Engineer: The site on this helix-turn-helix protein from Leucobacter mixes arginines and acidic side chains with a small uncharged patch of helix. How does an antibody Fv accommodate both?

The target: MLLVRQEIGDVLRDFRLQKGRTLRQVAGDASVALGYLSEVERGQKEASSEILAAVADALDTPLSVILGEVSERLAIVEGLSLPMPSRVPDTVPVELVSGYGSELVTR

The starting Fv: VH: EVKLVESGGGLVKPGGSLKLSCAASGFSINEFLMSWVRQTPEKRLEWVVSIGVAGDPKYLDSVKGRFTVSRDNARNILYLQMTSLRSEDTAMYFCARDGYDDDTDLDALDVWGAGTSVTVSS VL: DVLMTQTPLSLPVSLGDQASISCRSSQTLLRSNGDSDLDWFLQKPGQSPKLLIYKASNRFSGVPDRFSGSGSGTDFTLKISRVEAEDLGVYYCFQSLQYPYTFGGGTKLEIK

Co-folded model of the target and the binder:
């Protein structure tokens, strides 16, 4: 069985690193324990909806964007869509980016 | 200095109970996922249980219902309460920390104690 | 359960030789972010296991650069470029992707 908590953790970590933030900074901004956020990012703990929203806010990223990326990764593993040629196309296709930062563009 | 020291092992008959302790120093156990790992007489390593920062332990199926992990955060001690012990539980029991570090991307059992011996024999 | 198979079970070497230890998992250890959840430990005689390599290829702090890990997915290798006396012991691979977490059976590195 595919573990959703692992994909959520990977996505949160990828967004955090993309924004140049440390685990300590995000945990502090989200008011969660550093160790708890570490467990969430490593897929060892399922974040509650409240924690997930707080972390999304700390990352200055809409929760819908985060969940959209999780959905995309799950769909690939489930065989429902072809792997994207560029897994970083939140910057690609950048030619389609609106007035938002590339991280906020819906795919 | 980051350190883990196990105690409480010994010789016990099948069906008996023991409570293992793991005293931590140099860090707070309430900030890390903590684990018990055992080594059989055949030198096979076997993960037994992990407990997260907020609780929520995960057990090896063969010990579930018989072993209980807990923490005393004030004393900085991790416990393993073992009941209904069987001969196959005979092992050296290690306490281990699941360490993390942003800079090196560390995510592994980085600190181990020296272990405490448990022998289950009639 | 993820079965971890190590080869060889025993590896006799001379000091200064290169040593190579294999670990194969019954399921992929690859996460979507490209990391493989495979760690290597060394247990020296009379000691507890000590972390050497994490995420397949990252050397833990203080581990000499003669140790290197490689591989991804299901096939992993630990290499020691020049074996020294302090490298003797049993090497274990370990997966932490899926419960129950599982170790390989171990490879004993010994001087012939």
């Amino acid at each position: 069985m595919l573990l959703v908590r692992q994909e959520i953790g990977d996505v949160l970590r990828d967004f955090r690193l993309q924004k140049g933030r440390t685990l300590r900074q995000v945990a502090g901004d989200a008011s969660v324990a550093l160790g708890y956020l570490s467990e969430v990012e490593r897929g060892q703990k399922e974040a509650s909806s409240e924690i997930l929203a707080a972390v999304a806010d700390a990352l200055d990223t809409p929760l819908s964007v985060i969940l959209g990326e999780v959905s995309e990764r799950l769909a690939i593993v489930e065989g429902l869509s072809l792997p994207m040629p560029s897994r970083v196309p939140d910057t690609v296709p950048v030619e389609l980016v609106s007035g938002y930062g590339s991280e906020l563009v819906t795919r | 200095e980051v350190k883990l020291v196990e105690s409480g092992g010994g010789l016990v008959k099948p069906g008996g109970s023991l409570k293992l302790s793991c005293a931590a120093s140099g860090f707070s156990i309430n900030e890390f996922l903590m684990s018990w790992v055992r080594q059989t007489p055949e030198k096979r390593l076997e993960w037994v249980v992990s407990i997260g920062v907020a609780g929520d332990p995960k057990y090896l199926d063969s010990v579930k219902g018989r072993f209980t992990v807990s923490r005393d955060n004030a004393r900085n001690i991790l416990y393993l309460q073992m009941t209904s012990l069987r001969s196959e539980d005979t092992a050296m029991y290690f306490c281990a920390r699941d360490g993390y570090d942003d800079d090196t991307d560390l995510d592994a059992l980085d600190v181990w104690g020296a272990g405490t011996s448990v022998t289950v024999s009639s | 359960d993820v079965l971890m198979t190590q080869t060889p079970l025993s590896l006799p070497v001379s000091l200064g030789d290169q040593a190579s230890i294999s670990c194969r998992s019954s399921q992929t250890l690859l996460r979507s972010n490209g990391d493989s959840d495979l760690d290597w430990f060394l247990q020296k005689p009379g000691q507890s296991p000590k972390l050497l390599i994490y995420k397949a290829s990252n050397r833990f702090s203080g581990v000499p650069d003669r140790f290197s890990g490689s591989g991804s997915g299901t096939d992993f290798t630990l290499k020691i470029s020049r074996v020294e006396a302090e490298d003797l012991g049993v090497y274990y691979c370990f997966q932490s992707l899926q419960y129950p977490y599982t170790f390989g059976g171990g490879t004993k590195l010994e001087i012939k």

Analyst: It starts with salt bridges to the charges and a tyrosine against the patch. All structures and outcomes here come from computation, not measurement. Numbering runs sequentially along each chain.

Engineer: Heavy-chain Asp107, in CDR-H3, lies against target Arg42 and forms a salt bridge with it. What about Asp107 to Leu?

Analyst: Predicted binding is about the same, so the template stays. Leucine only grazes target Ser38 and Arg42, and light-chain Ser32 loses its hydrogen bond to target Asp10. This salt bridge appears dispensable.

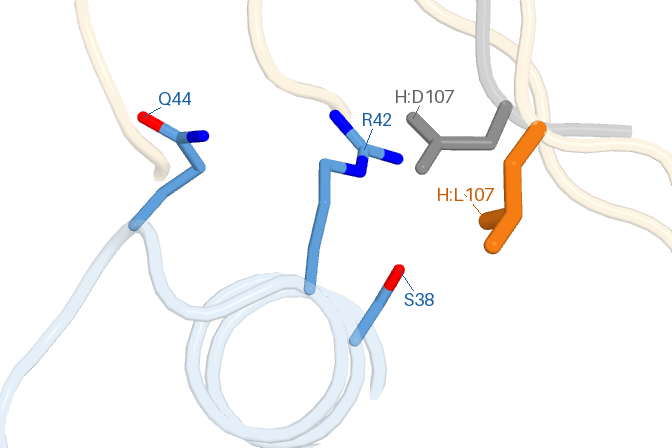
Heavy-chain Asp107 to Leu, with the old side chain gray, the new one orange, and target Ser38, Arg42 and Gln44 blue. Here and below, any dashes link polar atoms that lie close in one sampled model; only those that persist from model to model count as bonds in the text.

Engineer: Light-chain Arg31, in CDR-L1, pairs with target Asp10 and hydrogen-bonds to the Arg42 backbone. And Arg31 to Asp?

Analyst: That mutant is predicted to bind far worse, with no reliable placement on the target. Aspartate would probably repel Asp10, and it cannot donate the hydrogen bond.

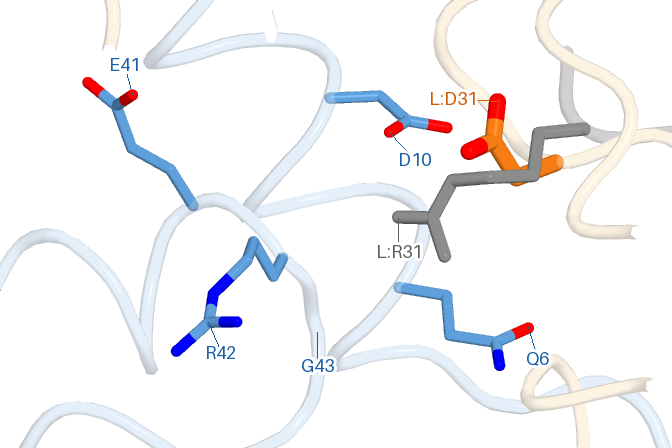
Light-chain Arg31 to Asp, overlaid on the template's pose, near target Asp10 and Arg42.

Engineer: In CDR-H3, heavy-chain Asp98 bridges to target Arg42, while Tyr100 rests on target Leu23, Leu34, Gly35 and Ser38. Suppose we combine Asp98 to Glu with Tyr100 to Phe.

Analyst: The pair is predicted to diminish binding, and the pose is uncertain. Either the longer acid or the missing hydroxyl could be responsible.

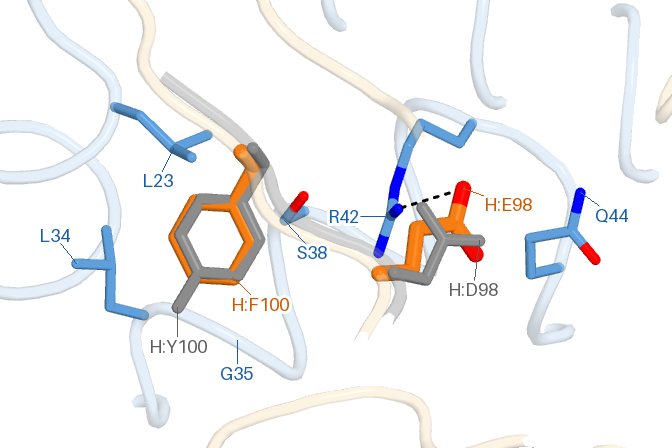
Heavy-chain Asp98 to Glu and Tyr100 to Phe, with target Leu34, Gly35, Ser38 and Arg42.

Engineer: Light-chain Tyr101, in CDR-L3, just brushes target Gln44. What does Tyr101 to Trp do?

Analyst: It is predicted to boost binding, and this mutant becomes the template. Tryptophan also only brushes Gln44, so the contacts don't explain the gain.

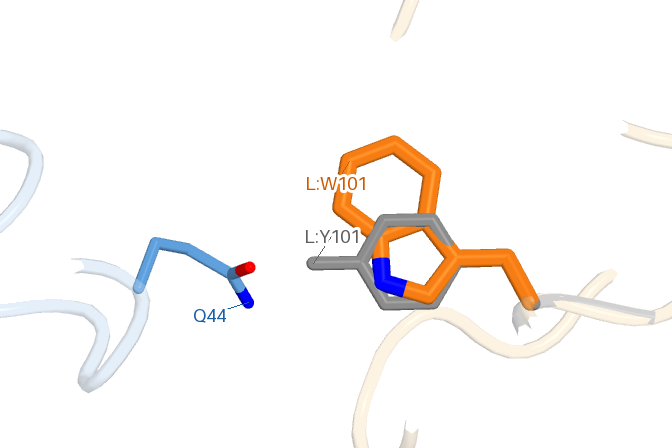
Light-chain Tyr101 to Trp beside target Gln44, with the old binder overlaid on the new pose.

Engineer: Take heavy-chain Asp98 to Pro, at the position that pairs with target Arg42.

Analyst: The mutant is predicted to bind far worse, and no dependable pose emerges. Proline removes the charge and restricts the backbone, which may reshape CDR-H3.

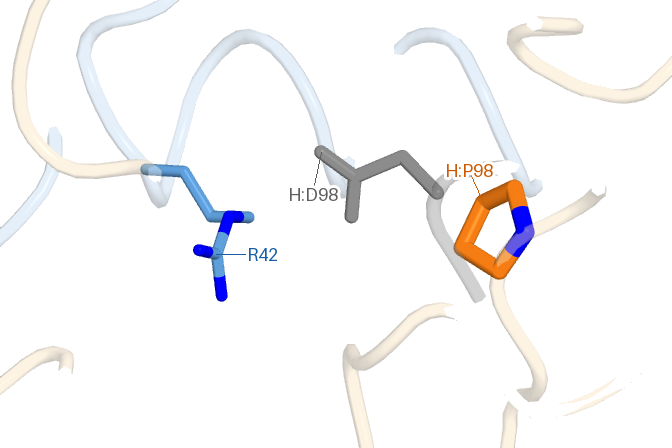
Heavy-chain Asp98 to Pro, near target Arg42.

Engineer: Heavy-chain Leu33, in CDR-H1, contacts target Glu39 and Gln44, and heavy-chain Tyr100 covers target Leu34, Gly35 and Ser38. How about Leu33 to Phe with Tyr100 to Ser?

Analyst: Together they are predicted to diminish binding sharply, leaving the placement unclear. Serine would leave the patch uncovered and phenylalanine might crowd its neighbours, but this mutant cannot separate those effects.

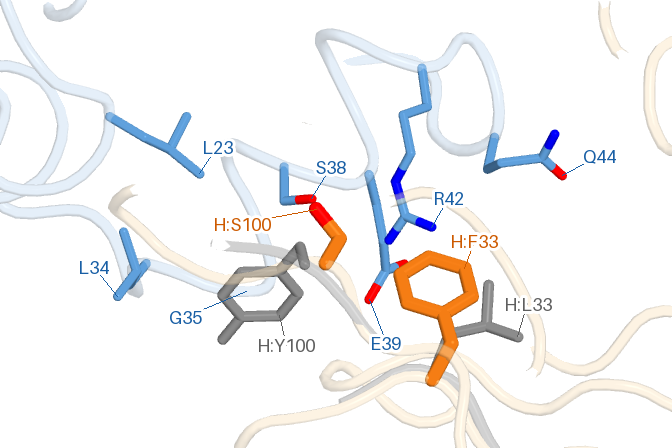
Heavy-chain Leu33 to Phe and Tyr100 to Ser, overlaid on the template's pose, with target Leu34, Gly35, Ser38, Glu39 and Gln44.

Engineer: Heavy-chain Ser28, in CDR-H1, has no consistent target contact, and Asp107 still bridges to target Arg42. What follows from Ser28 to Thr plus Asp107 to Gln?

Analyst: This mutant is predicted to bind better, and both mutations enter the template. Thr28 makes no consistent contact either, while Gln107 lies against Arg42 without a salt bridge. Light-chain Ser32 gains a backbone hydrogen bond to target Asp10, and light-chain Asp35 a salt bridge to target Arg13. The Fv may sit a little differently, though neither mutation can be credited alone.

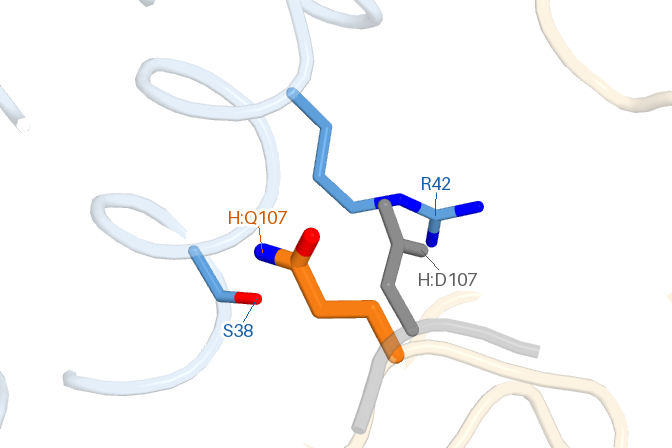
Heavy-chain Asp107 to Gln, with target Ser38 and Arg42.

Engineer: Now light-chain Trp101 rests on target Gln44, and heavy-chain Asp98 holds target Arg42. What about heavy-chain Asp98 to Glu with light-chain Trp101 to Tyr?

Analyst: That combination is predicted to bind worse. Glu98 keeps the salt bridge and hydrogen-bonds to Gln44, which Tyr101 hardly reaches. The new light-chain Ser32 and Asp35 contacts disappear, as does heavy-chain Asp102's hydrogen bond to the target Arg24 backbone. Giving up tryptophan could account for the decline, so glutamate's share is unclear.

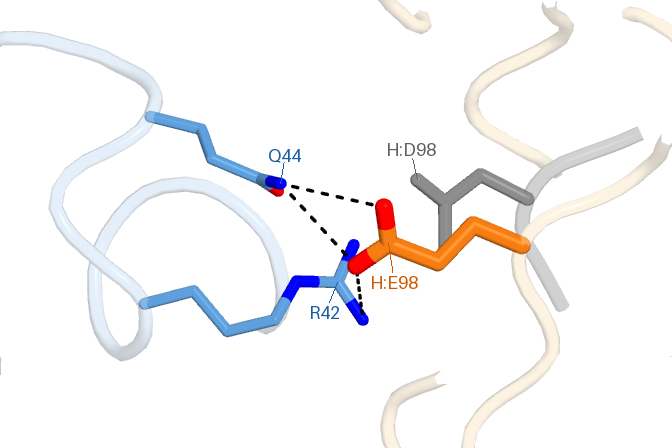
Heavy-chain Asp98 to Glu, with target Arg42 and Gln44.

Engineer: And heavy-chain Asp98 to Pro on this template, where the aspartate again pairs with target Arg42?

Analyst: Once more it is predicted to diminish binding greatly. Proline makes no lasting target contact. Heavy-chain Asp102 loses its salt bridge to target Arg16, which heavy-chain Asp105 takes up, and heavy-chain Tyr100 loses a hydrogen bond to the target Gly35 backbone. This suggests that the disturbance spreads along the loop.

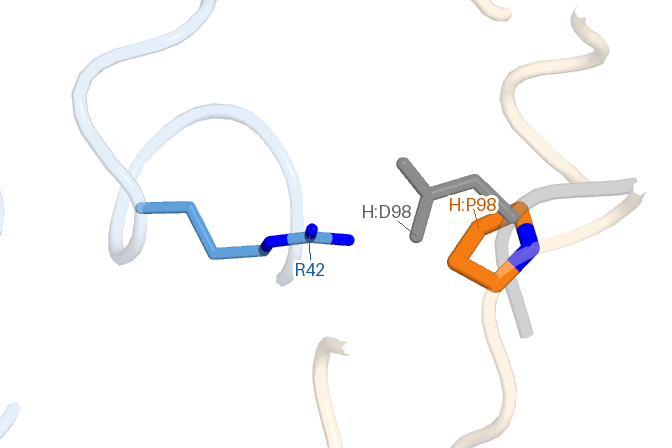
Heavy-chain Asp98 to Pro, shown with target Arg42.

Engineer: In CDR-H2, heavy-chain Val53 sits on target Gly35, Tyr36 and Glu39, with a backbone hydrogen bond to Glu39. Heavy-chain Ala54 touches Tyr36. Consider Val53 to His with Ala54 to Leu.

Analyst: The mutant is predicted to bind much worse. His53 keeps the backbone bond but lies on target Ala33 and Tyr36, while Leu54 meets Tyr36 and target Lys45. Heavy-chain Asp56 comes near the like-charged Glu39, and light-chain Arg31 loses its packing on target Arg42 and its bond to the target Glu41 backbone. The combined bulk may displace the Fv.

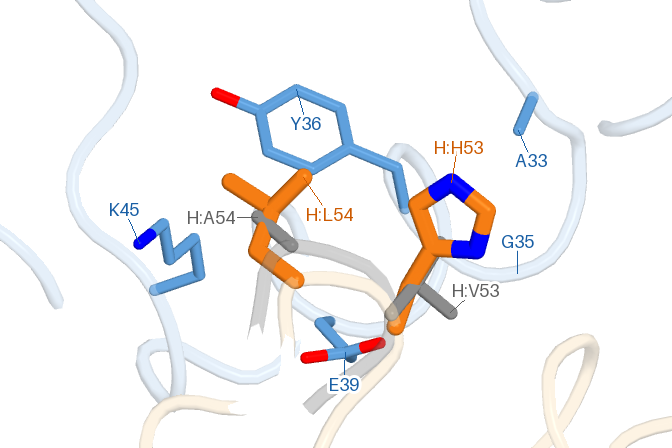
Heavy-chain Val53 to His and Ala54 to Leu, with target Ala33, Gly35, Tyr36, Glu39 and Lys45.

Engineer: Heavy-chain Glu31, in CDR-H1, scarcely meets target Gly35. What happens with Glu31 to Phe?

Analyst: It is predicted to diminish binding substantially. The ring makes equally faint contact, and heavy-chain Asp56 again approaches target Glu39. Those changes explain little, though glutamate's charge may suit this arginine-rich site from a distance.

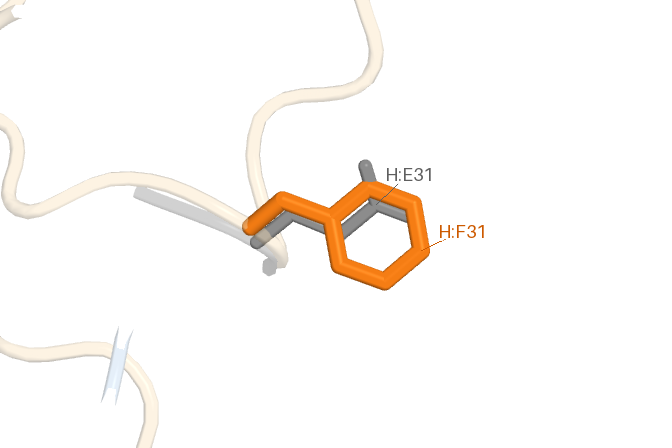
Heavy-chain Glu31 to Phe, with no target residue close enough to be drawn.

Engineer: Light-chain Asn33, in CDR-L1, lies against target Asp10. And Asn33 to Ser?

Analyst: The mutant is predicted to bind better and takes over as the template. Serine touches the same residue. Its smaller size may let the loop settle around Asp10, but the contacts show no clear cause.

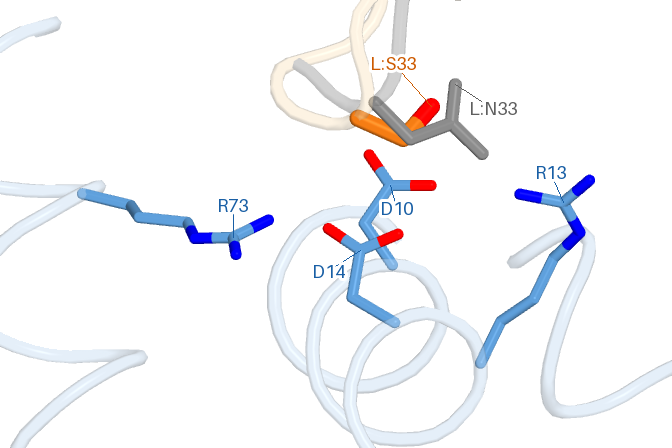
Light-chain Asn33 to Ser, with target Asp10, Arg13, Asp14 and Arg73.

Engineer: Heavy-chain Leu33 leans on target Glu39, and light-chain Ser33 on target Asp10. What about heavy-chain Leu33 to Glu with light-chain Ser33 to Asn?

Analyst: This pairing is predicted to bind far worse. Glu33 only skims target Glu39, Arg42 and Gln44. Asn33 still meets Asp10, but light-chain Tyr99 loses its hydrogen bond to Gln44. An acid beside Glu39 is plausibly unfavorable, though the mutant also gives up the serine's advantage.

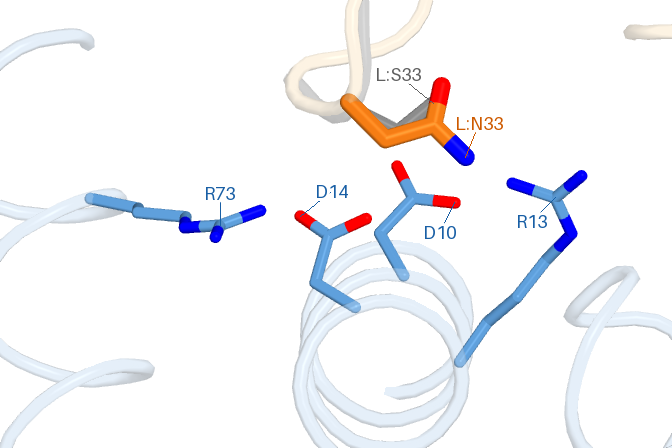
Light-chain Ser33 to Asn, with target Asp10, Arg13, Asp14 and Arg73.

Engineer: Heavy-chain Tyr100 covers target Leu34, Gly35 and Ser38. Light-chain Arg31 pairs with target Asp10 and bonds to the backbone of Glu41 and Arg42. Suppose heavy-chain Tyr100 to Val accompanies light-chain Arg31 to Phe.

Analyst: They are predicted to diminish binding severely, and the complex has no trustworthy pose. Valine offers less surface, and phenylalanine supplies neither charge nor side-chain hydrogen bonds. Either loss could matter.

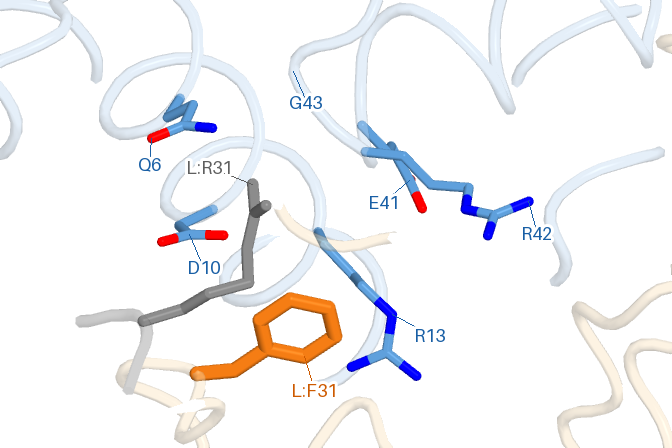
Light-chain Arg31 to Phe, with target Asp10, Glu41 and Arg42.

Engineer: Light-chain Ser33 touches target Asp10, while light-chain Trp101 grazes target Arg42 and Gln44. How do Ser33 to Asn and Trp101 to Tyr fare together?

Analyst: The mutant is predicted to bind worse, consistent with undoing earlier gains. Asn33 stays on Asp10. Tyr101 hydrogen-bonds to Gln44, but light-chain Tyr99 loses its own bond there, so the new one may merely replace it.

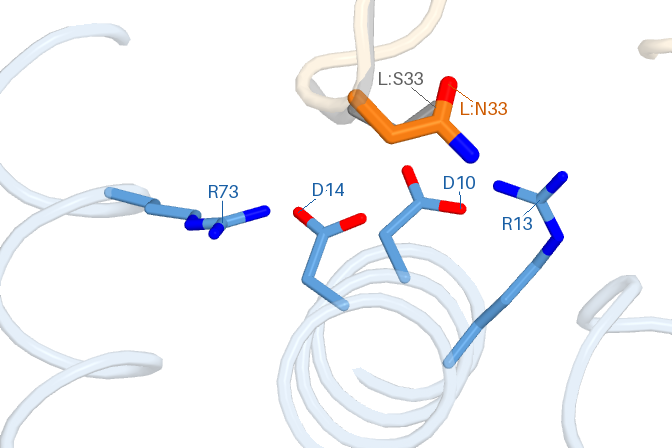
Light-chain Ser33 to Asn, near target Asp10 and Arg13.

Engineer: Heavy-chain Leu33 rests against target Glu39. What about Leu33 to Phe alone?

Analyst: It is predicted to bind far worse. Phenylalanine still contacts Glu39, so no lost partner explains this. The rigid ring may fit less well than leucine, and it could have contributed to the decline when paired with heavy-chain Ser100.

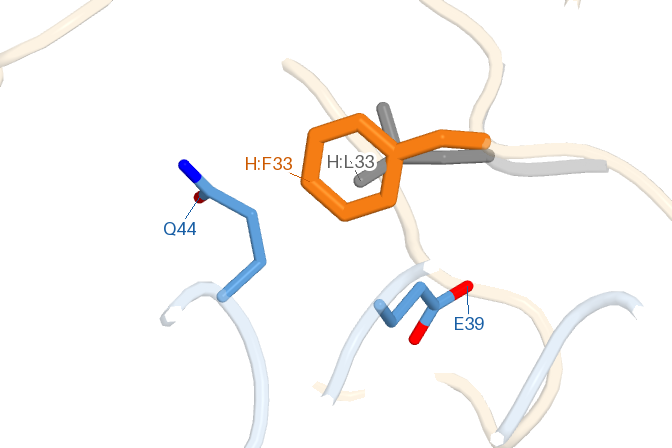
Heavy-chain Leu33 to Phe, with target Glu39 and Gln44.

Engineer: Which design comes out best overall?

Analyst: The template carrying heavy-chain Ser28 to Thr and Asp107 to Gln, plus light-chain Asn33 to Ser and Tyr101 to Trp. It is predicted to bind far better than the starting Fv, with moderate confidence in the modelled interface.

Its sequence: VH: EVKLVESGGGLVKPGGSLKLSCAASGFTINEFLMSWVRQTPEKRLEWVVSIGVAGDPKYLDSVKGRFTVSRDNARNILYLQMTSLRSEDTAMYFCARDGYDDDTDLQALDVWGAGTSVTVSS VL: DVLMTQTPLSLPVSLGDQASISCRSSQTLLRSSGDSDLDWFLQKPGQSPKLLIYKASNRFSGVPDRFSGSGSGTDFTLKISRVEAEDLGVYYCFQSLQYPWTFGGGTKLEIK

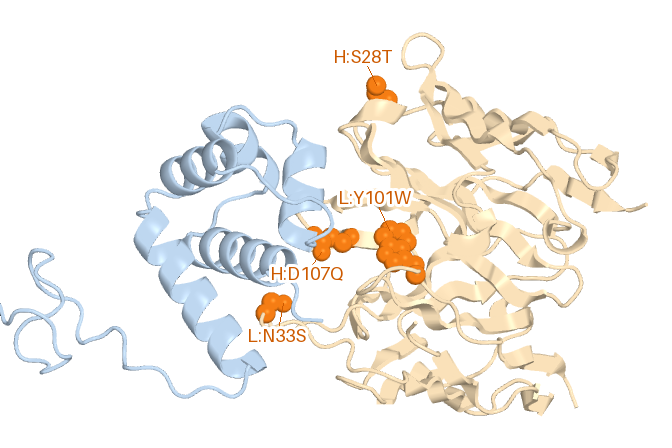
The final complex, with the target pale blue, the binder pale orange, and side chains that differ from the start as orange spheres.

Engineer: So what does this target want from a binder?

Analyst: The predictions favor precisely placed charges: light-chain Arg31 at target Asp10, and heavy-chain Asp98 at target Arg42. Heavy-chain Asp102 and Asp105 also pair with target Arg16 and Arg13, though neither is mutated here. Heavy-chain position 107 can do without its acid.

Along the target helix from Leu34 to Glu39, the favored design has heavy-chain Tyr100, Val53 and Leu33, an aromatic ring and modest aliphatic side chains. The evidence for Tyr100 and Val53 comes only from paired mutations. In the light chain, the predictions prefer a small serine at 33 and tryptophan at 101.

They argue against an acid at light-chain 31, proline at heavy-chain 98, phenylalanine at heavy-chain 31 or 33, and enlarging heavy-chain 53 and 54 together. An acid at heavy-chain 33, facing target Glu39, also looks best avoided.